The target is a bacterial DUF86 domain-containing protein.

Target sequence: MTNLMLIEDKISSIKKYLKILERYKKLSRKEIEQNIDLRGAVERYLYLVTQATIDLAETIIAYKKFRKPTTYSENFDILKEETVISTDLTKNMIDMAGFRNIMTHDYDKLDYKKIYDVLKNKLTDIEKFVKSVSKYLSI

Starting binder sequence: MSPEEAERAARLISEEYPGLTPEQVEMLRQILEHGLGSDEGVEIREQLLDQMTEEDADAFFAGLFAGLRRFAAQ

Predicted complex (target, then binder):
Amino acid sequence: MTNLMLIEDKISSIKKYLKILERYKKLSRKEIEQNIDLRGAVERYLYLVTQATIDLAETIIAYKKFRKPTTYSENFDILKEETVISTDLTKNMIDMAGFRNIMTHDYDKLDYKKIYDVLKNKLTDIEKFVKSVSKYLSI
Amino acid sequence: MSPEEAERAARLISEEYPGLTPEQVEMLRQILEHGLGSDEGVEIREQLLDQMTEEDADAFFAGLFAGLRRFAAQ
Repeated sequence: MTNLMLIEDKISSIKKYLKILERYKKLSRKEIEQNIDLRGAVERYLYLVTQATIDLAETIIAYKKFRKPTTYSENFDILKEETVISTDLTKNMIDMAGFRNIMTHDYDKLDYKKIYDVLKNKLTDIEKFVKSVSKYLSI
Repeated sequence: MSPEEAERAARLISEEYPGLTPEQVEMLRQILEHGLGSDEGVEIREQLLDQMTEEDADAFFAGLFAGLRRFAAQ
């Protein structure tokens, strides 16, 4: 698989996960909080979409042969340096990477209010990221 | 869910969204047994959704939510 095909595959995955999460946005906070299966699904898809977003950034950096990141969040700083994404979007994407890290490392500390906030209010940052990288790559 | 719970939930969901084939009902039961947020549940759901139009998927999710509400009420 070419690096560009890998980028396109990752974008497709992100869009798929966003579509699923959009369906879960129709649920109230109470419905998600009080149902372990619904909350589990929301948490899992938030993990998947945030992980896929980080993977996309890494793949673009490798494809364009930009400088090598030393941390997972540095991927977004590199994309900012190369003017792939704006300064404001960079900050939001670094925050998103921090949220993904909590989901994988400190799951017991994960607050349902934070989960719901990301579901309702922060997915647009991922949409903007995909649009920005797609424009940069003319895809 | 336990196997018994997954069977009951799948039945209730199938009542709310009757468009599933018998094979798709079994996929749904497996998703529920593994857990909606489990790796296995996500994988099987992606296979199930690949068999649907976006319109069918929207209706399926509405049925999923309605069925789970009924399941929780029991």

The structures and outcomes described here are predictions from computer models, and none has been checked by experiment.

All told, the L36V variant was predicted to bind the target more weakly than the starting binder. L36, in a binder loop, lay against target D37, whereas valine met target A41 instead. The shorter, β-branched side chain probably could not reach the surface that leucine had covered. The starting binder remained the parent sequence.

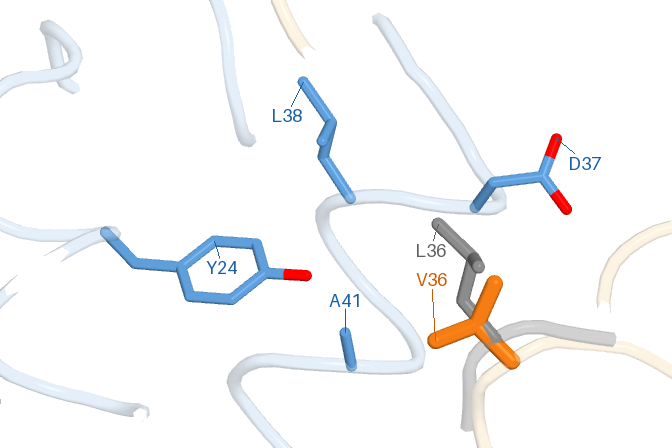
L36V beside target Y24, D37, L38 and A41, with the old side chain in gray, the new one in orange and the target's residues in blue. In every panel, a dashed line is a polar contact in that particular model; the text goes by what most predictions agree on, which may be fewer bonds.

With E46L, the modelled binder held the target less firmly, and the mutation was dropped. E46, in binder helix 3, formed a salt bridge with target K16. Leucine packed against K16 and Y17, while binder D50 took over the salt bridge and binder F61 gained contact with target I20. These apparent compensations leave the decline without a clear explanation.

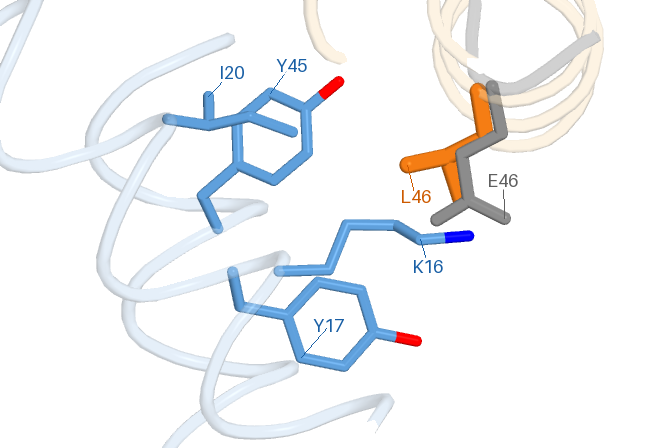
E46L with target K16, Y17, I20 and Y45.

The computed effect of E54D on binding, judged against the parent sequence, was about neutral. E54, in binder helix 4, rested on target K19 and paired with the charges of K19 and R23. Aspartate, shorter by a methylene group, kept the interactions with K19 but no longer reached R23. That link therefore seemed dispensable, and the parent was retained.

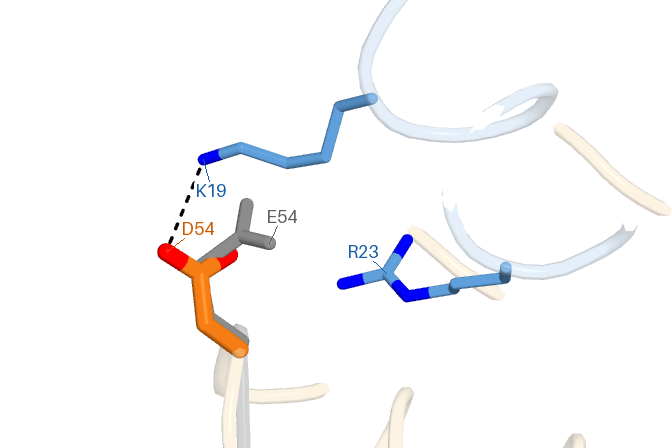
E54D with target K19 and R23.

One would expect the F61V variant, compared with the parent sequence, to bind the target far more weakly. The ring of F61, in binder helix 4, lay against target R23 and Y24. With valine, the complex could not be modelled reliably. A broad nonpolar face suits both a tyrosine ring and the stem of an arginine, and valine presumably offered too little surface.

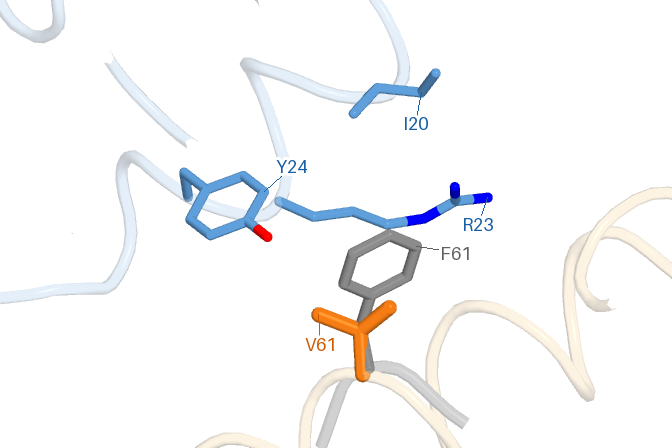
F61V with target I20, R23 and Y24.

With L64F and L68Y introduced together in helix 4, the predicted affinity of the binder for the target rose. L64 had only grazed target Y24, and phenylalanine grazed Y24 and L38. L68 had packed against L38; tyrosine preserved this, added packing on target N35 and formed hydrogen bonds with N35 and D37. Binder F65 lost its contact with L38. A ring tipped with a hydroxyl suits such a mixed polar and nonpolar patch, but neither mutation was tried alone, so the gain belongs to the pair. This variant became the parent sequence.

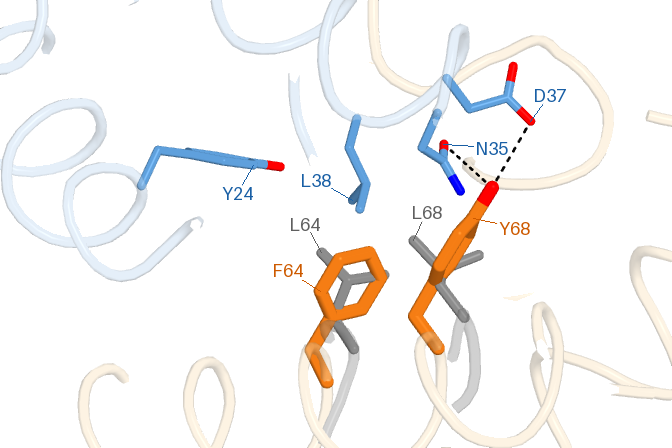
L64F and L68Y with target Y24, N35, D37 and L38.

With R45F, predicted binding came out stronger than for the parent sequence. In that parent, R45 of binder helix 3 packed against target Y45 and formed a hydrogen bond with it. Phenylalanine made only glancing contact there, but binder D50 gained a salt bridge with target K16. Removing a positive charge may have helped opposite a surface rich in lysine and arginine, since the ring's own contacts hardly explain the gain. R45F was carried forward.

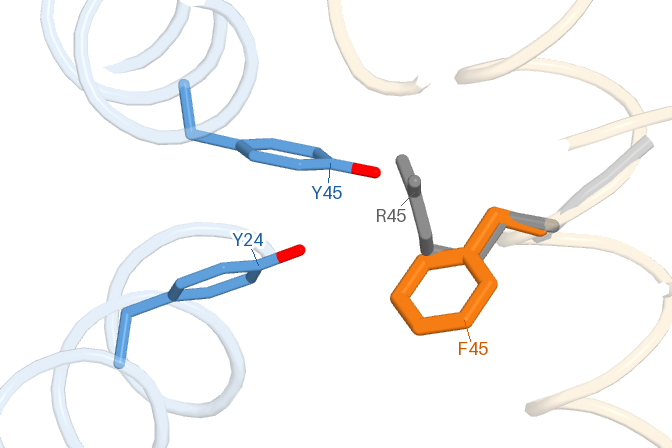
R45F with target Y24 and Y45.

All told, the L36V variant of this new parent was predicted to bind the target more weakly. Binder L36 now lay against both D37 and L38 of the target, and valine again exchanged its place for contact with A41. Binder Y68 also lost its hydrogen bond to target N35. The same result in two backgrounds suggested that leucine's reach mattered, and L36 stayed.

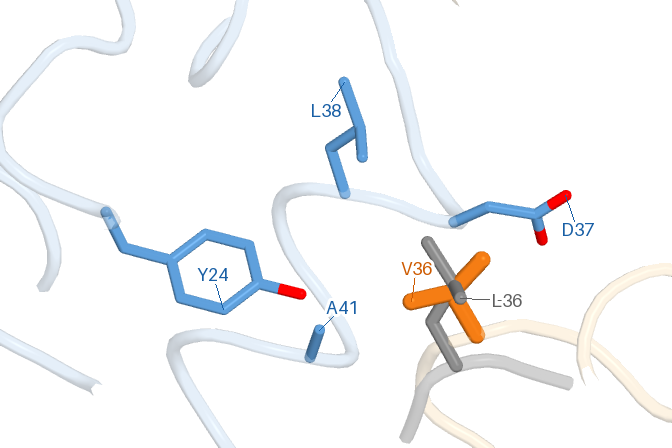
L36V with target Y24, D37, L38 and A41.

With D39P, the modelled binder held the target about as firmly as the parent did. D39, in binder helix 3, formed a salt bridge with target R44, which proline merely brushed. The bridge between binder D50 and target K16 also disappeared. Such ion pairs may contribute little when water competes for their charges. The mutation was not adopted.

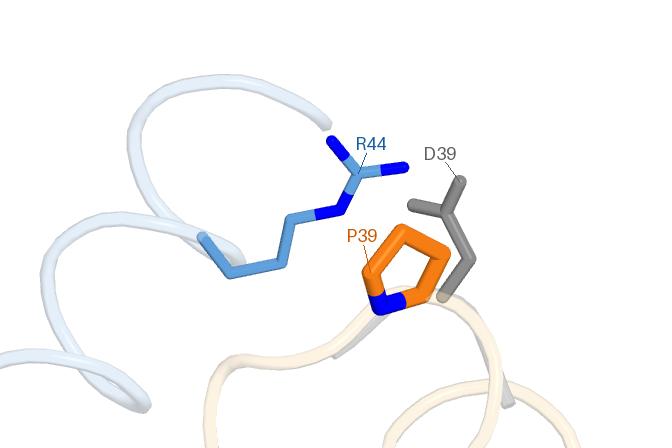
D39P with target R44.

The computed effect of E46L on binding, judged against the parent sequence now carrying R45F, L64F and L68Y, was an improvement. Leucine again traded the salt bridge with target K16 for packing on K16 and Y17. Binder F61 gained contact with target I20, while binder L36 lost contact with target L38. The leucine's contacts matched those in the earlier, weaker variant, so they do not explain the reversal. The neighboring F45, or the prior pairing of D50 with K16, may have made the glutamate easier to give up. E46L joined the parent sequence.

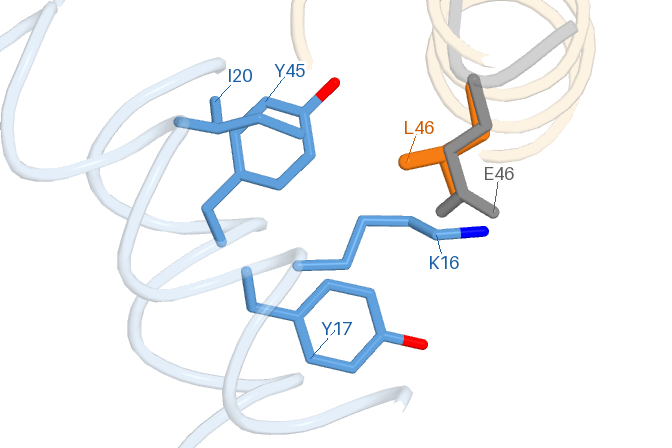
E46L with target K16, Y17, I20 and Y45.

One would expect the variant combining D58H and F65M, compared with the parent sequence, to bind the target far more weakly. In binder helix 4, D58 formed a salt bridge with target R23, and F65 lay across target R23, Y24 and L27. The variant had no dependable modelled arrangement on the target. Histidine removed a negative charge and methionine replaced a rigid ring with a flexible chain; either or both could have been responsible. Neither was kept.

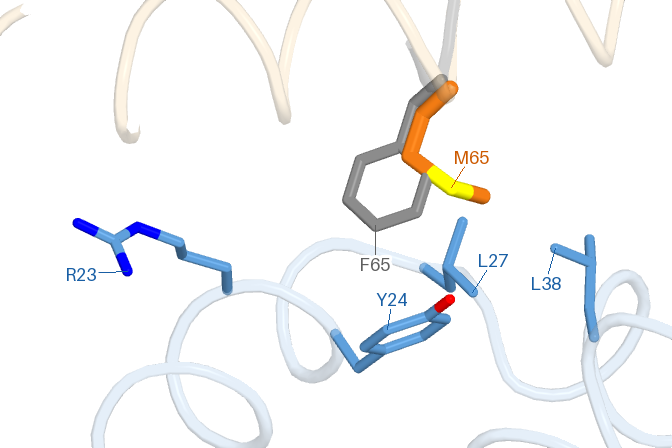
F65M, with the variant laid onto the earlier design's pose, beside target R23, Y24, L27 and L38.

With E54Y introduced, the predicted affinity of the binder for the target fell sharply. Tyrosine still rested on target K19 but could not form salt bridges with K19 or R23, and binder F61 lost its packing on target Y24. Since aspartate had been tolerated, the position seemed to need a negative charge more than a particular length, although tyrosine's bulk may also have interfered. E54 was retained.

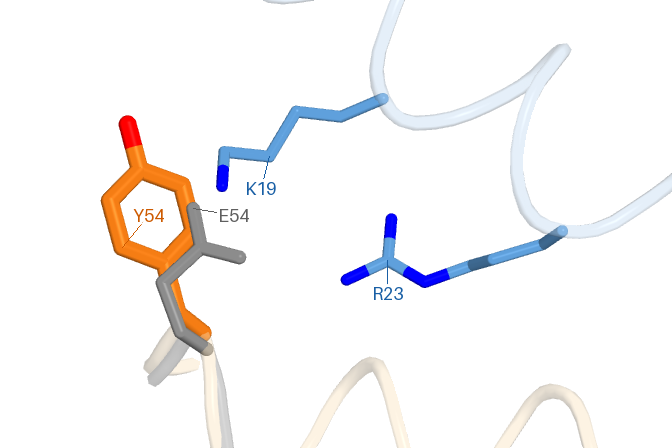
E54Y with target K19 and R23.

With G35H, predicted binding came out far weaker than for the parent sequence. G35, in the binder loop beside L36, made only slight contact with target D37, and the histidine variant could not be placed on the target with confidence. Glycine fits tight spaces and permits backbone angles that are unfavorable for other residues, so histidine may have crowded the interface or distorted the loop. The glycine stayed.

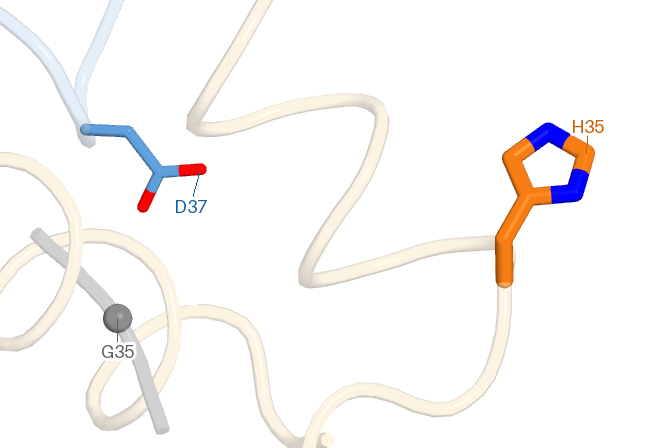
G35H, with the variant laid onto the earlier design's pose, beside target D37.

All told, the variant with D39Q and F65V was predicted to bind the target more weakly, and it was set aside. Glutamine lost the salt bridge with target R44 and only skimmed that residue. Valine kept contact with target L27 but not with R23 or Y24. Binder E54 also lost its bridge to R23, and binder F61 its packing on target I20. The earlier tolerance of proline at position 39 cast suspicion on F65V, though this variant could not separate the mutations.

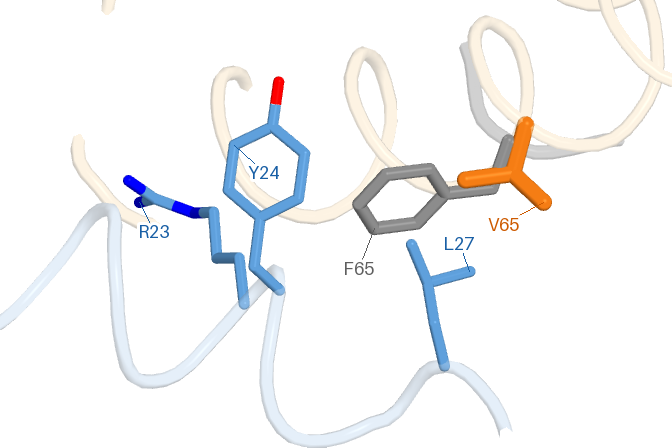
F65V with target R23, Y24 and L27.

With F61R, the modelled binder held the target far less firmly. Binder F61 by now packed against target I20, R23 and Y24, and arginine left no trustworthy model of the complex. It would have brought a positive charge into a nonpolar contact close to target K19 and R23. Taken with F61V, this suggested a need for both size and nonpolar character, and F61 was kept.

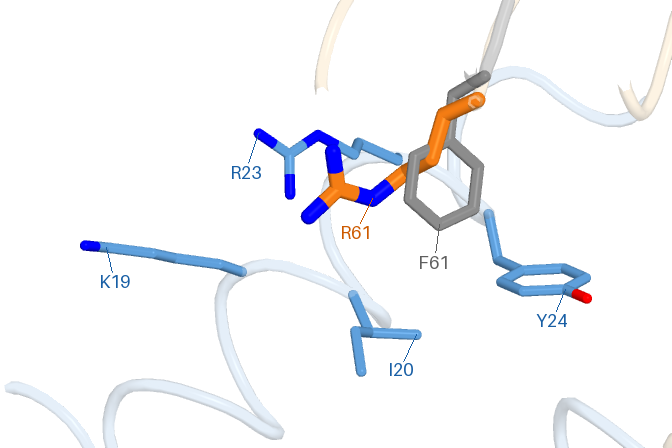
F61R with target K19, I20, R23 and Y24.

The computed effect of D39A on binding, judged against the parent sequence, was about neutral. Alanine gave up the salt bridge and scarcely reached target R44, with no other contacts changing. As with proline, the result implied that this ion pair added little net attraction. The parent sequence was unchanged.

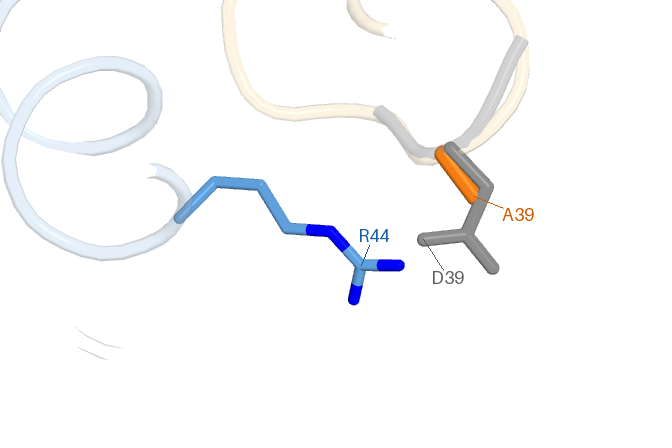
D39A with target R44.

One would expect the F65V variant, compared with the parent sequence, to bind the target more weakly. Valine again touched only target L27, leaving R23 and Y24, and binder F61 again lost target I20. F65V alone thus sufficed to lower predicted binding, with no help from D39Q. The larger ring probably both covered this patch and helped seat its neighbor, and it was retained.

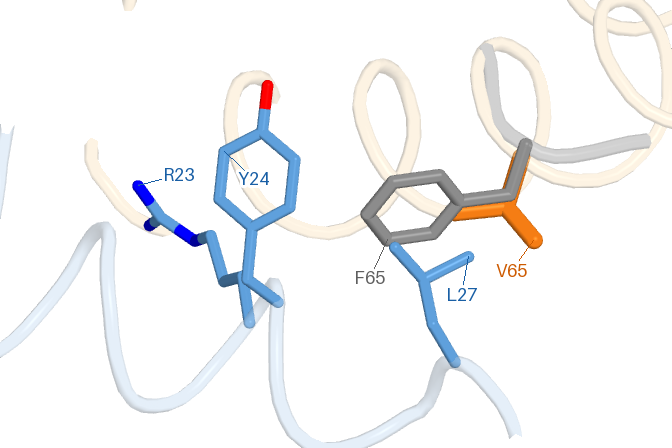
F65V with target R23, Y24 and L27.

With A57Q introduced, the predicted affinity of the binder for the target held roughly steady. A57, in binder helix 4, lay at the edge of contact with target R23, and glutamine reached far enough to form a hydrogen bond with it. However, binder E54 lost its bridge to R23 and its packing on target K19, and binder F61 lost target Y24. The gain and the losses apparently cancelled, and the mutation was not adopted.

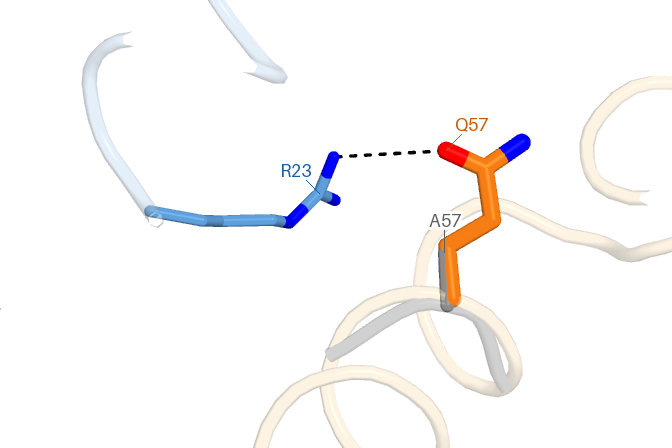
A57Q with target R23.

The best design overall carried R45F, E46L, L64F and L68Y. Its interface was modelled with confidence, and it was predicted to bind far better than the starting binder.

Final binder sequence: MSPEEAERAARLISEEYPGLTPEQVEMLRQILEHGLGSDEGVEIFLQLLDQMTEEDADAFFAGFFAGYRRFAAQ

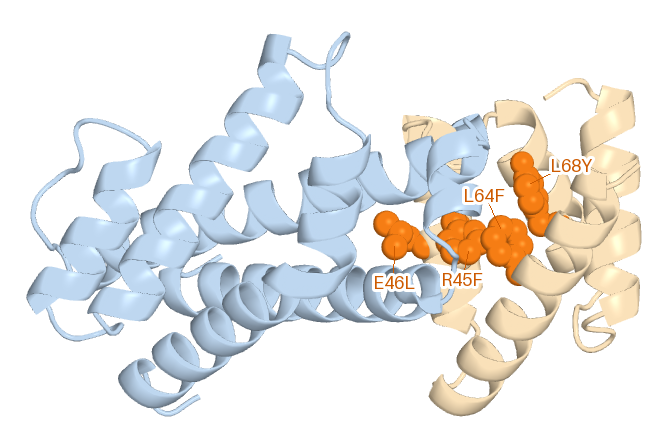
The whole final complex, with the target in pale blue, the binder in pale orange and the side chains that differ from the start as orange spheres.

The predictions favored a binder that covers target I20, R23, Y24 and L27 with large nonpolar rings at positions 61 and 65. They also favored an acidic residue at 54 facing target K19, and glycine at 35 followed by leucine at 36 beside target D37. Tyrosine at 68, reaching target N35, D37 and L38, was favored in combination with phenylalanine at 64. Phenylalanine was preferred to arginine at 45, and leucine at 46, against target K16 and Y17, helped only once the other retained mutations were present.

Binder V42 and L49 supplied further packing, and D50, D58 and R69 paired with target K16, R23 and E31 respectively, but none was varied alone. Position 39 tolerated the loss of its salt bridge, and a hydrogen bond from 57 brought no net benefit. The changes to avoid, according to the predictions, were valine at 36, 61 or 65, arginine at 61, tyrosine at 54, histidine at 35, and D58H together with F65M.